# Replacing residues in a minibinder against S-adenosylmethionine decarboxylase proenzyme

The target is the S-adenosylmethionine decarboxylase proenzyme of Magnetovibrio blakemorei, possibly a single domain of it; the mature enzyme supplies a building block for polyamine synthesis. The binder is an 80-residue minibinder. Every structure and every binding outcome described here was computed, and none was measured.

Target sequence: MEDATTPQAEPQTLYPVIDNTKDYFIERDGVRYAGNHVLVEVWDAIHLDNPTIIEAALCQGARDAGATILHSHFHHFSPYSGVSGVVVLAESHISIHTWPEKAYAAIDIFMCGDCDPHDALPSIKKALQPKSMDVSAHKRGVIK

Starting design: MSYRVRLDFNDNGDPTLDELKKALKEAKPEEAEKVILLFYLAGRASDPINEIIEEELKKLFSPEELERKAKIAKRLFELN

Modelled complex:
Amino acid sequence: MEDATTPQAEPQTLYPVIDNTKDYFIERDGVRYAGNHVLVEVWDAIHLDNPTIIEAALCQGARDAGATILHSHFHHFSPYSGVSGVVVLAESHISIHTWPEKAYAAIDIFMCGDCDPHDALPSIKKALQPKSMDVSAHKRGVIK
Amino acid sequence: MSYRVRLDFNDNGDPTLDELKKALKEAKPEEAEKVILLFYLAGRASDPINEIIEEELKKLFSPEELERKAKIAKRLFELN
């Protein structure tokens, strides 16, 4: 049965029809937003100079989170230096930058739709074996 | 809105109940369920904290979603 109480007013103007994509906003607890952005600090980690291991870990993390991989690229600054990389998803992205000499990496996981960025964490933890992780999360694109 | 959680792992790579308790004591009320989820995803299925974690996760996720998250955690920790 349709609720006779109309939700909040929708836009009264006509906007161009947009191609079918996975770009609708999330609505939860009365808040609309574009996606969840998870930032991860990995400390005392290993394999931070190995782009092959890093790429495999992030791609598996994306699949675990239910995301669709479109493209990835990982730049190795030199054979014993860090890696800067990105996995482009239909649902947004995962990126990383590593400092092997500090045993540290900065990772960000941004996902819209029904994907949960937290589901990428087990693959990352297994591959990089940090002694600690700092995890923070942000709603992005909040509208009222 | 944002939250932040720290996970510390022992020499075997597993969180402990003491670490979970510390994280929950430091967490704001709105952070507690995320602490529980993160420890679940980081921990091993045989860890004694799973009983506590499973009760809280049942409040947040459907049985199907919980099974999917458990499979992710189990598979990754059982490889090699």
């Amino acid at each position: 049965m349709e609720d006779a109480t109309t939700p909040q007013a929708e836009p009264q103007t006509l906007y161009p029809v947009i191609d079918n994509t996975k770009d609708y906003f999330i609505e939860r607890d009365g808040v609309r937003y574009a996606g969840n952005h998870v930032l991860v600090e990995v400390w005392d980690a290993i394999h931070l100079d190995n782009p092959t291991i890093i790429e495999a870990a992030l791609c598996q993390g994306a699949r675990d989170a239910g995301a669709t991989i479109l493209h990835s690229h990982f730049h190795h600054f030199s054979p014993y230096s860090g890696v800067s990389g990105v996995v482009v998803l239909a649902e947004s992205h995962i990126s990383i930058h590593t400092w092997p000499e500090k045993a540290y990496a900065a990772i960000d996981i941004f996902m819209c739709g029904d994907c949960d960025p937290h589901d990428a964490l087990p693959s990352i933890k297994k591959a990089l074996q940090p002694k600690s992780m700092d995890v923070s999360a942000h709603k992005r694109g909040v509208i009222k | 809105m944002s939250y932040r959680v720290r996970l510390d792992f022992n020499d075997n790579g597993d969180p402990t109940l003491d670490e979970l308790k510390k994280a929950l004591k430091e967490a704001k009320p709105e952070e507690a369920e995320k602490v529980i989820l993160l420890f679940y995803l980081a921990g091993r299925a045989s860890d004694p904290i799973n009983e506590i974690i499973e009760e809280e996760l049942k409040k947040l996720f459907s049985p199907e979603e919980l099974e999917r998250k458990a499979k992710i955690a189990k598979r990754l920790f059982e490889l090699n």

In the modelled complex, the binder's first strand lay along the target strand running from K131 to K139. Backbone H-bonds joined binder Y3, V5, L7 and F9 to target A137, V135, M133 and K131. Binder helices 2 and 4 covered the neighbouring target surface, where D116, H118, D119, P122 and K125 lie, and helix 4 also reached D64. This surface mixes acidic, basic and apolar patches. In each round, replacements were made in the best design so far, called the parent sequence.

Round 1. In terms of binding, V35I was predicted to be a large improvement over the parent sequence, and it was carried forward. Residue 35 lies in binder helix 2 and had no steady target contact as either valine or isoleucine. Elsewhere, binder Y3 gained packing on target V135, while K69 lost a salt bridge with D116. These small shifts do not account for so large a gain.

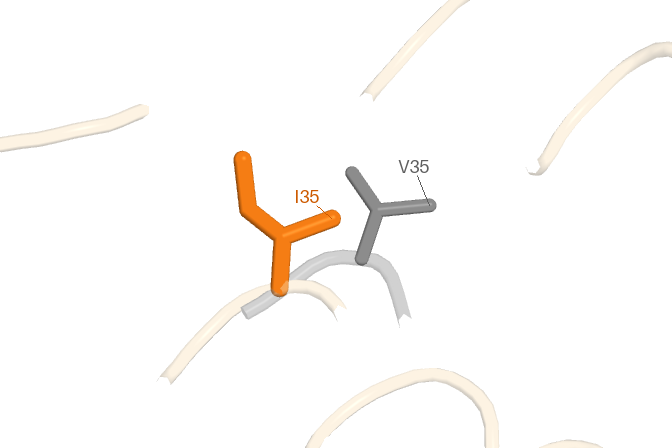
V35I in binder helix 2, with the old side chain in gray and the new one in orange; no target residue, which would be blue, is close enough to be drawn. The close-ups each come from a single predicted structure, whose polar contacts are dashed; the discussion ignores those that don't recur across predictions.

Round 2. The variant F9I/E33Q/L37I/L38M was scored, and the predicted verdict was strongly detrimental; the parent sequence stayed. In the parent, the F9 ring in the loop after strand 1 packed across target K125, P130, K131, S132 and M133. In helix 2, L38 packed on V135, L37 only grazed D116 and H118, and E33 touched nothing. The variant gave no pose that could be trusted, so its new contacts cannot be described. Isoleucine lacks the broad aromatic face of F9, which may have contributed, but the four replacements were not separated.

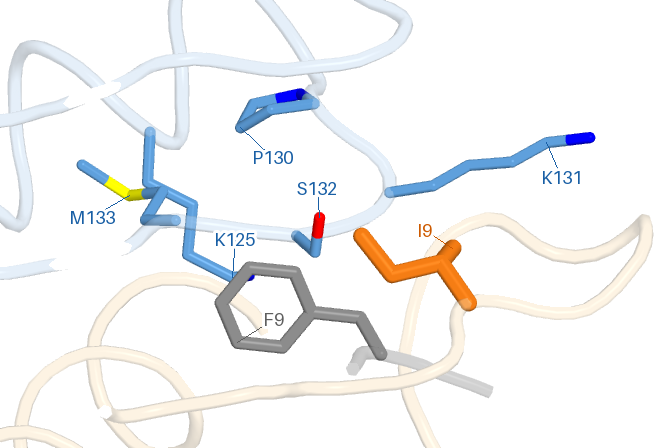
F9I beside target residues K125, P130, K131, S132 and M133.

Round 3. Benchmarked against the parent sequence, R6S/L7I/A42H was predicted to rank far lower for binding, and it was dropped. On strand 1, R6 had an H-bond to target S132, whereas S6 had one to D134; residue 7 kept its backbone pairing with M133. In helix 2, the backbone of A42 had made an H-bond to K125, and H42 lost it. R4 also lost its salt bridge with D134, and L41 its packing on H118. A polar ring may have suited position 42 less well than a small apolar side chain, though the loss belongs to the whole set.

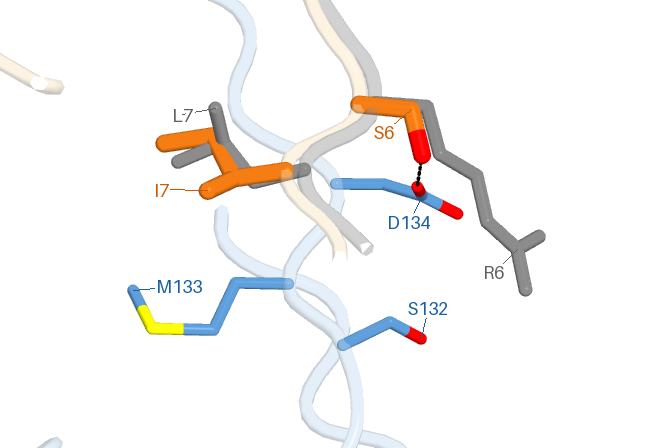
L7I and R6S on binder strand 1, near target residues S132, M133 and D134.

Round 4. A quick pass on R4N/L37N/R68Y/I72Y suggested serious harm to predicted binding, so the parent sequence was kept. Before the change, R4 on strand 1 formed a salt bridge with target D134, and R68 on helix 4 formed one with D119. I72, also on helix 4, packed on D64, D119 and P122, while L37 made only slight contact. The new pose was too uncertain to interpret. Removing two positive charges that faced acidic residues is a plausible part of the cause.

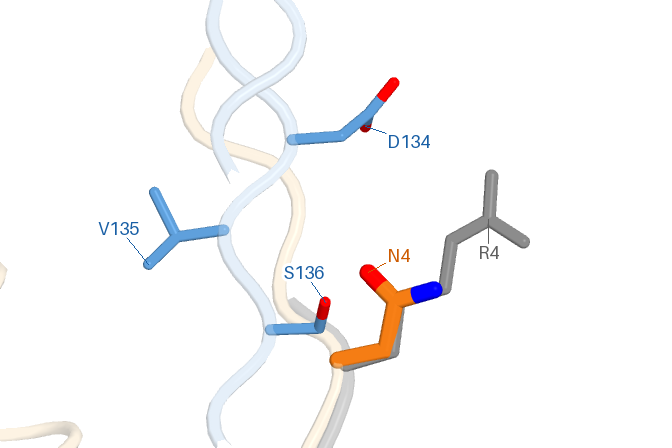
R4N on binder strand 1, near target residues D134, V135 and S136.

Round 5. In terms of binding, R4K/K69Y/L76F/E78K was predicted to be a large step backward from the parent sequence, and it was not kept. K4 still packed on target S136 but lost the salt bridge with D134, although R6 gained one there. On helix 4, Y69 gave up the salt bridge with D119, F76 kept P122 but lost K125, and the backbone H-bond from residue 78 to K126 disappeared. K78 also placed a positive charge near the positive K126, a likely source of repulsion, but not a proven culprit within the group.

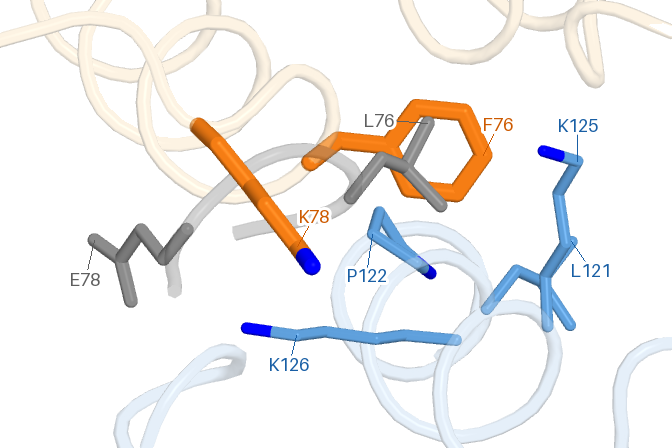
L76F and E78K on binder helix 4, near target residues L121, P122, K125 and K126.

Round 6. The variant S2D/L38V/A42V/L76V was scored, and the predicted verdict was beneficial; it became the parent sequence. On strand 1, D2 gained a salt bridge with target K139 and a backbone pairing with A137. In helix 2, V38 packed on L121 as well as V135, and V42 kept its backbone H-bond to K125 while adding packing on K125 and M133. On helix 4, V76 held P122 and exchanged K125 for K126. The opposite charges of D2 and K139 offer one likely reason for the gain, which the four replacements share.

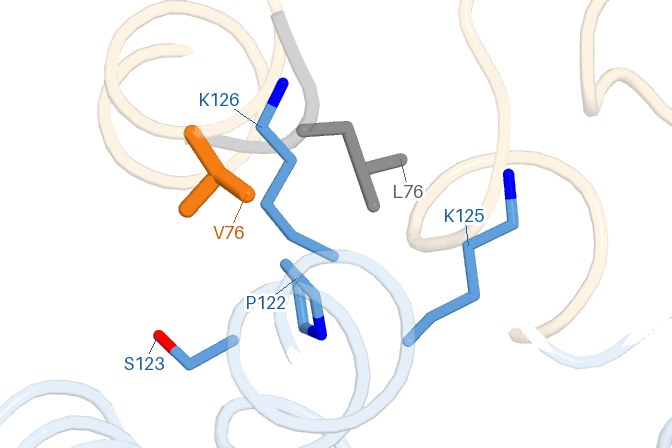
L76V on binder helix 4, near target residues P122, S123, K125 and K126.

Round 7. Benchmarked against the parent sequence, M1P was predicted to rank about equally for binding, so the parent was left unchanged. Residue 1, at the start of the binder chain, packed on target H138 both before and after. The neighbouring D2 lost its own packing on H138. The preserved contact at position 1 fits the absence of a clear effect.

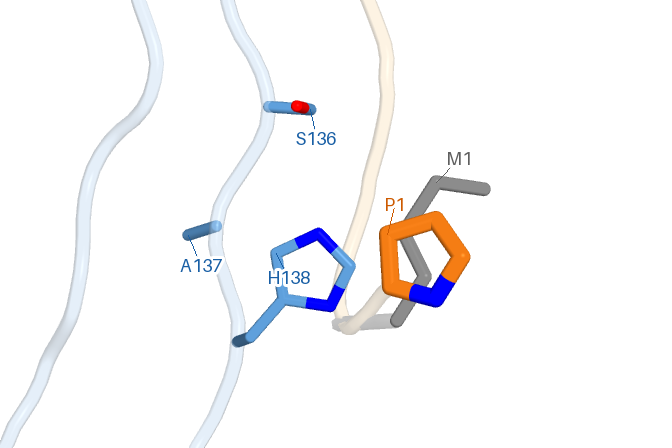
M1P at the start of the binder, near target residues S136, A137 and H138.

Round 8. A quick pass on M1Q/D2S/K69N/R75K pointed to a large predicted loss of binding, and the parent sequence was retained. Q1 still packed on target H138. S2 kept the backbone pairing with A137 but had an H-bond to K139 in place of the salt bridge. On helix 4, N69 lost salt bridges with D116 and D119, and K75 lost both its salt bridge with D64 and its packing on Q60, despite keeping a positive charge. R68 let go of D119 as well. The weakened charge pairing probably mattered, but no single replacement can be blamed.

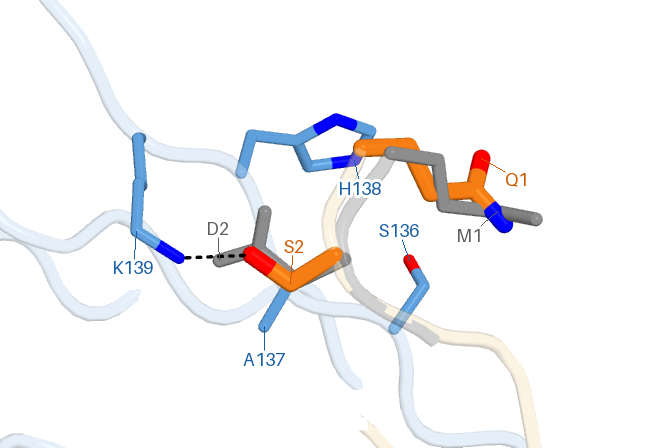
D2S and M1Q at the start of the binder, near target residues S136, A137, H138 and K139.

Round 9. In terms of binding, D2W/Y3M/G13W/F77Y was predicted to fall far behind the parent sequence, and it was set aside. W2 packed on target H138 but lost the salt bridge with K139 and the backbone pairing with A137. M3 lost the H-bond to H118 and the backbone pairing with A137, keeping only faint contact with the strand. W13 no longer made the loop's backbone H-bond to K125, and Y77 lost its packing on P122, K125 and K126. Methionine cannot replace the polar hydroxyl of tyrosine, one plausible factor among several.

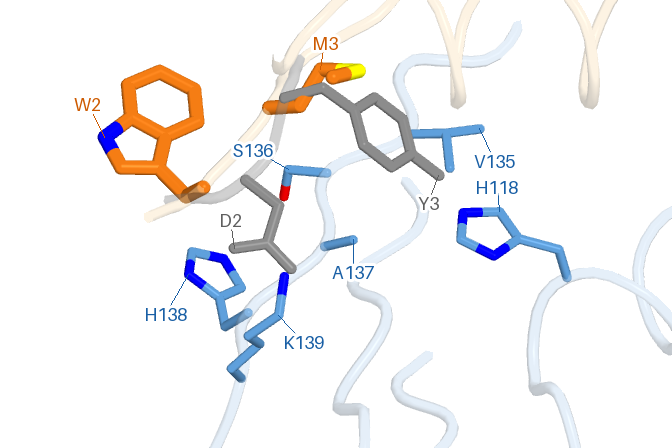
Y3M and D2W on binder strand 1, near target residues H118, V135, S136, A137, H138 and K139.

Round 10. The variant F61L/L79N/N80Q was scored, and the predicted verdict was beneficial; it was carried forward as the parent sequence. None of the three positions, one in a loop and two at the end of the chain, had a steady target contact before or after. Elsewhere, R4 gained packing on target D134 and D2 lost packing on H138. The contacts do not explain the gain.

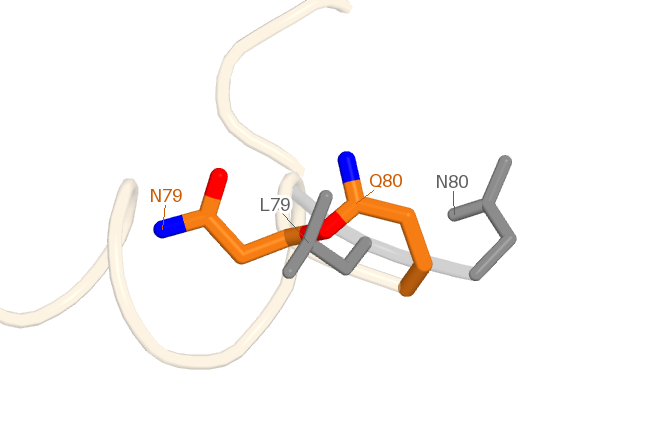
N80Q and L79N at the end of the binder chain; no target residue is close enough to be drawn.

Round 11. Benchmarked against the parent sequence, L41K/K69Q/I72V was predicted to rank lower for binding, and it was not adopted. In helix 2, K41 gained a salt bridge with target D119 and still packed on H118, but lost P122. On helix 4, Q69 lost salt bridges with D116 and D119, and V72 retained only a light touch on D119. R4 also lost its salt bridge with D134. Glutamine carries no charge to pair with the two aspartates, which may be part of the reason.

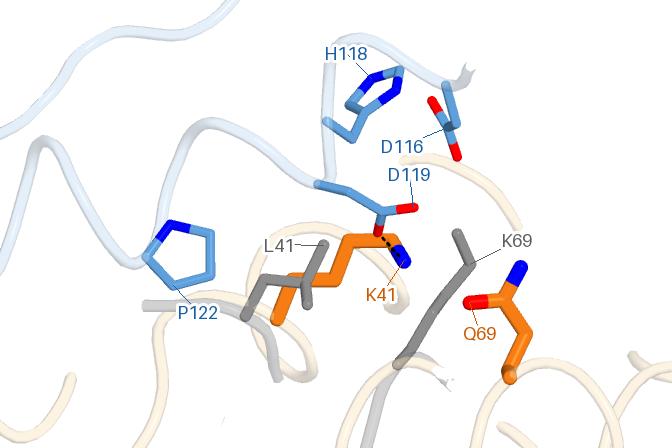
L41K and K69Q, near target residues D116, H118, D119 and P122.

Round 12. A quick pass on V5Y/L41Y/V42M/K69F suggested that predicted binding would suffer badly, so the parent sequence stayed in place. Y5 kept its backbone pairing with target V135 and gained contacts with H118. M42 kept K125 and M133 and added L121 and P122. Against these additions, Y41 lost H118, and F69 lost both salt bridges, with D116 and D119. An uncharged ring at position 69 cannot replace lysine's charge, though the overall loss is shared by four replacements.

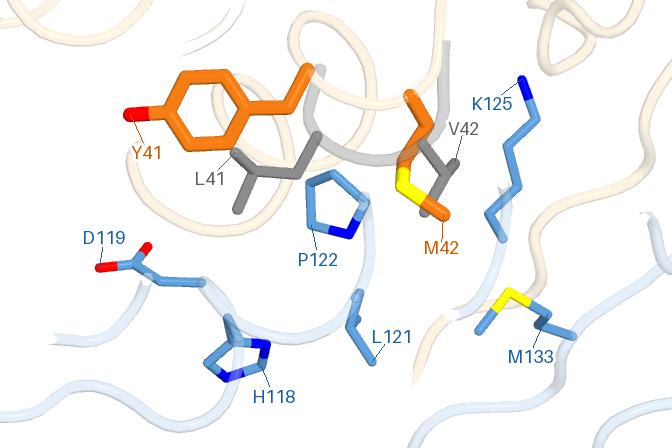
V42M and L41Y on binder helix 2, near target residues H118, D119, L121, P122, K125 and M133.

Round 13. In terms of binding, R6H/D14E/K34L/V76L was predicted to be a step backward from the parent sequence, which was kept. H6 exchanged the H-bond to target S132 for contacts with D134. E14 lost a faint contact with K125, and L34 merely grazed H118, where K34 had packed. L76 kept P122 and exchanged K126 for K125. F77 also lost its packing on P122. Most contacts moved rather than vanished, and they do not single out a cause.

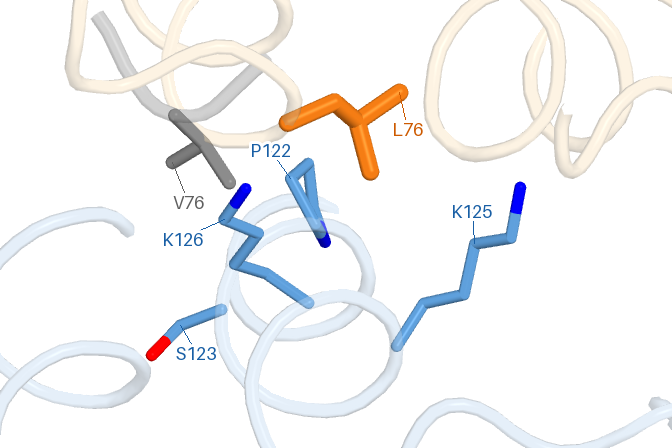
V76L on binder helix 4, near target residues P122, S123, K125 and K126.

Round 14. The variant Y3H/L7F/L41M/F77L was scored, and the predicted verdict was strongly detrimental; the parent sequence was unchanged. H3 kept the H-bond to target H118 and the backbone pairing with A137, but lost packing on H118, V135 and S136. F7 added packing on M133. M41 lost H118, and L77 lost P122, K125 and K126. The smaller ring at position 3 and the missing ring at position 77 may both have reduced packing, but their effects were not isolated.

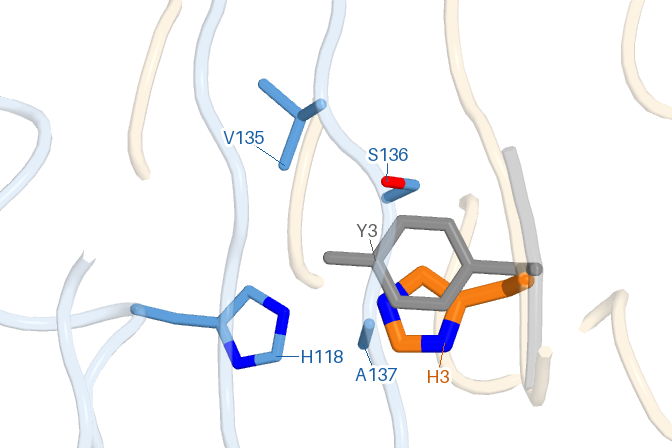
Y3H on binder strand 1, near target residues H118, V135, S136 and A137.

Round 15. Benchmarked against the parent sequence, M1P was predicted to rank about equally for binding, and it was not carried forward. This was the same replacement as in round 7, now tested in a newer parent. Residue 1 again packed on target H138 in both forms. Within the binder, K34 came close to the like-charged R28. The unchanged contact with H138 again agrees with a neutral result.

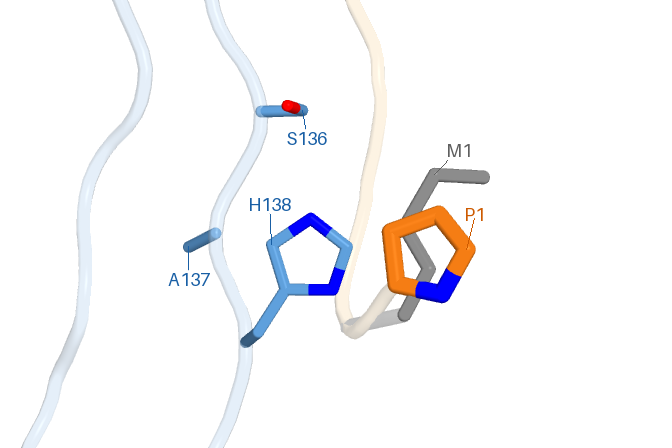
M1P in the newer parent, near target residues S136, A137 and H138.

Round 16. A quick pass on F9E/V42I/R75L indicated a large predicted loss of binding, and the parent sequence was kept. E9 gained a salt bridge with target K125 and held its backbone pairing with K131, but lost packing on P130, S132 and M133. I42 kept its earlier contacts and added L121 and P122. L75 packed on P122 and S123 but lost the salt bridge with D64. Losing the large aromatic side chain at position 9 and the charge at position 75 may have outweighed the additions.

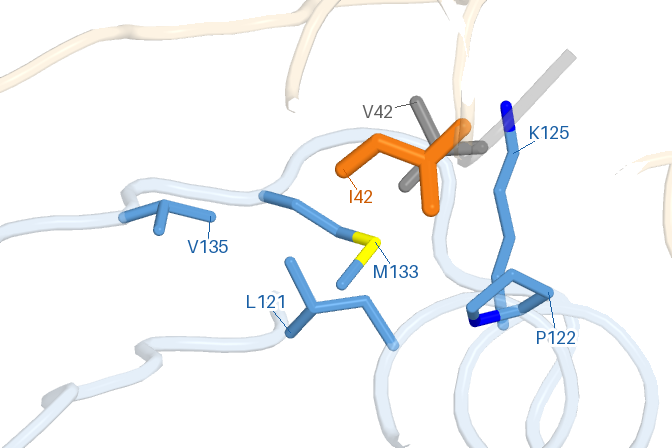
V42I on binder helix 2, near target residues L121, P122, K125, M133 and V135.

Round 17. In terms of binding, M1P/A32Y/E51K/L60Y was predicted to be an improvement over the parent sequence, and it became the new parent. P1 packed on target H138, as M1 had. Residues 32, in helix 2, and 51 and 60, in helix 3, had no steady target contact before or after. M1P alone had twice been predicted neutral, so the gain probably depended on the other replacements, singly or together. The contacts do not show how.

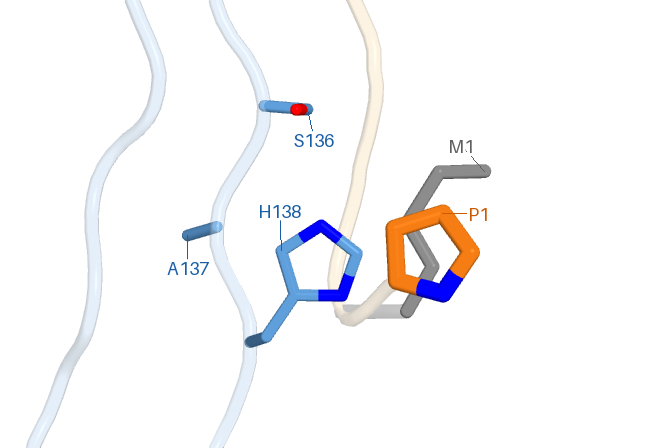
M1P, as part of the four-residue variant, near target residues S136, A137 and H138.

Round 18. The variant Y3R/D8A/K34E/L41K was scored, and the predicted verdict was strongly detrimental; it was rejected. R3 lost its contacts with target H118 and A137, leaving only faint ones with V135 and S136. A8 changed little. E34 exchanged packing on H118 for an H-bond, and K41 formed salt bridges with D116 and D119 but lost H118 and P122. D2 also lost its pairing with A137. Losing the tyrosine ring at position 3 is a plausible contributor, and the new salt bridges did not offset the combined damage.

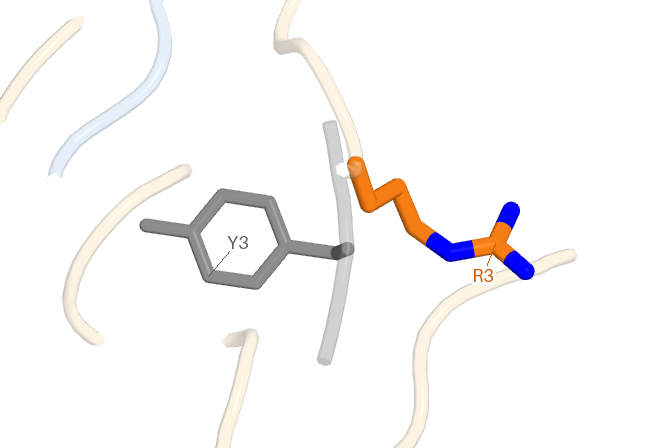
Y3R, with the old binder laid onto the new pose; no target residue is close enough to be drawn.

The best design overall was the parent established in round 17, predicted to bind far better than the starting design.

Final design: PDYRVRLDFNDNGDPTLDELKKALKEAKPEEYEKIILVFYLVGRASDPINKIIEEELKKYLSPEELERKAKIAKRVFENQ

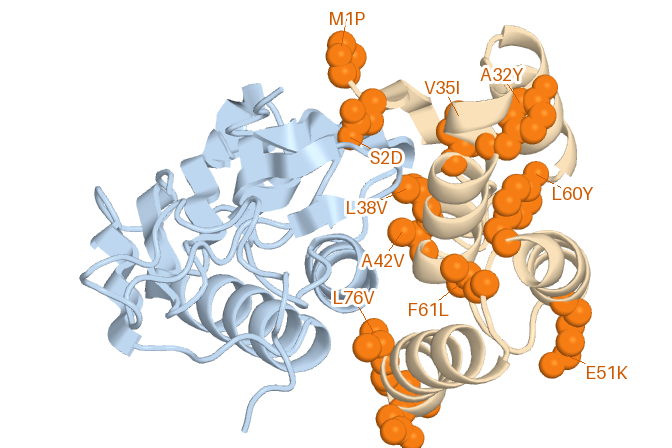
The whole final complex, with the target in pale blue, the binder in pale orange, and the side chains that differ from the starting design shown as orange spheres.

Taken together, the predictions favor a binder whose first strand pairs with target residues K131 to K139 and whose side chains match the charge of what they face. Y3 appears best left as tyrosine, since methionine, histidine and arginine all occurred in losing sets. An aromatic F9 is favored over isoleucine or glutamate. Aspartate at position 2 suits K139, while arginine at position 4 suits D134; even lysine there lost the salt bridge.

On the helices, K69 faces D116 and D119, and R75 faces D64. Every uncharged replacement at these positions came in a losing set, as did lysine at 75, so the predictions favor keeping both residues. L41, I72 and F77 supply apolar packing around P122 and also appear best retained. Valine at positions 42 and 76 belonged to a winning set, although larger apolar side chains at 42 made more contacts without rescuing their variants. Position 1 tolerated proline.

The main things to avoid are lost charge pairs beside the aspartates, positive charge near K126, and the trading of apolar packing for an isolated salt bridge. Because most replacements were tested in groups, these are leanings rather than rules. Some predicted gains also came from positions that never touched the target, so contacts alone do not tell the whole story.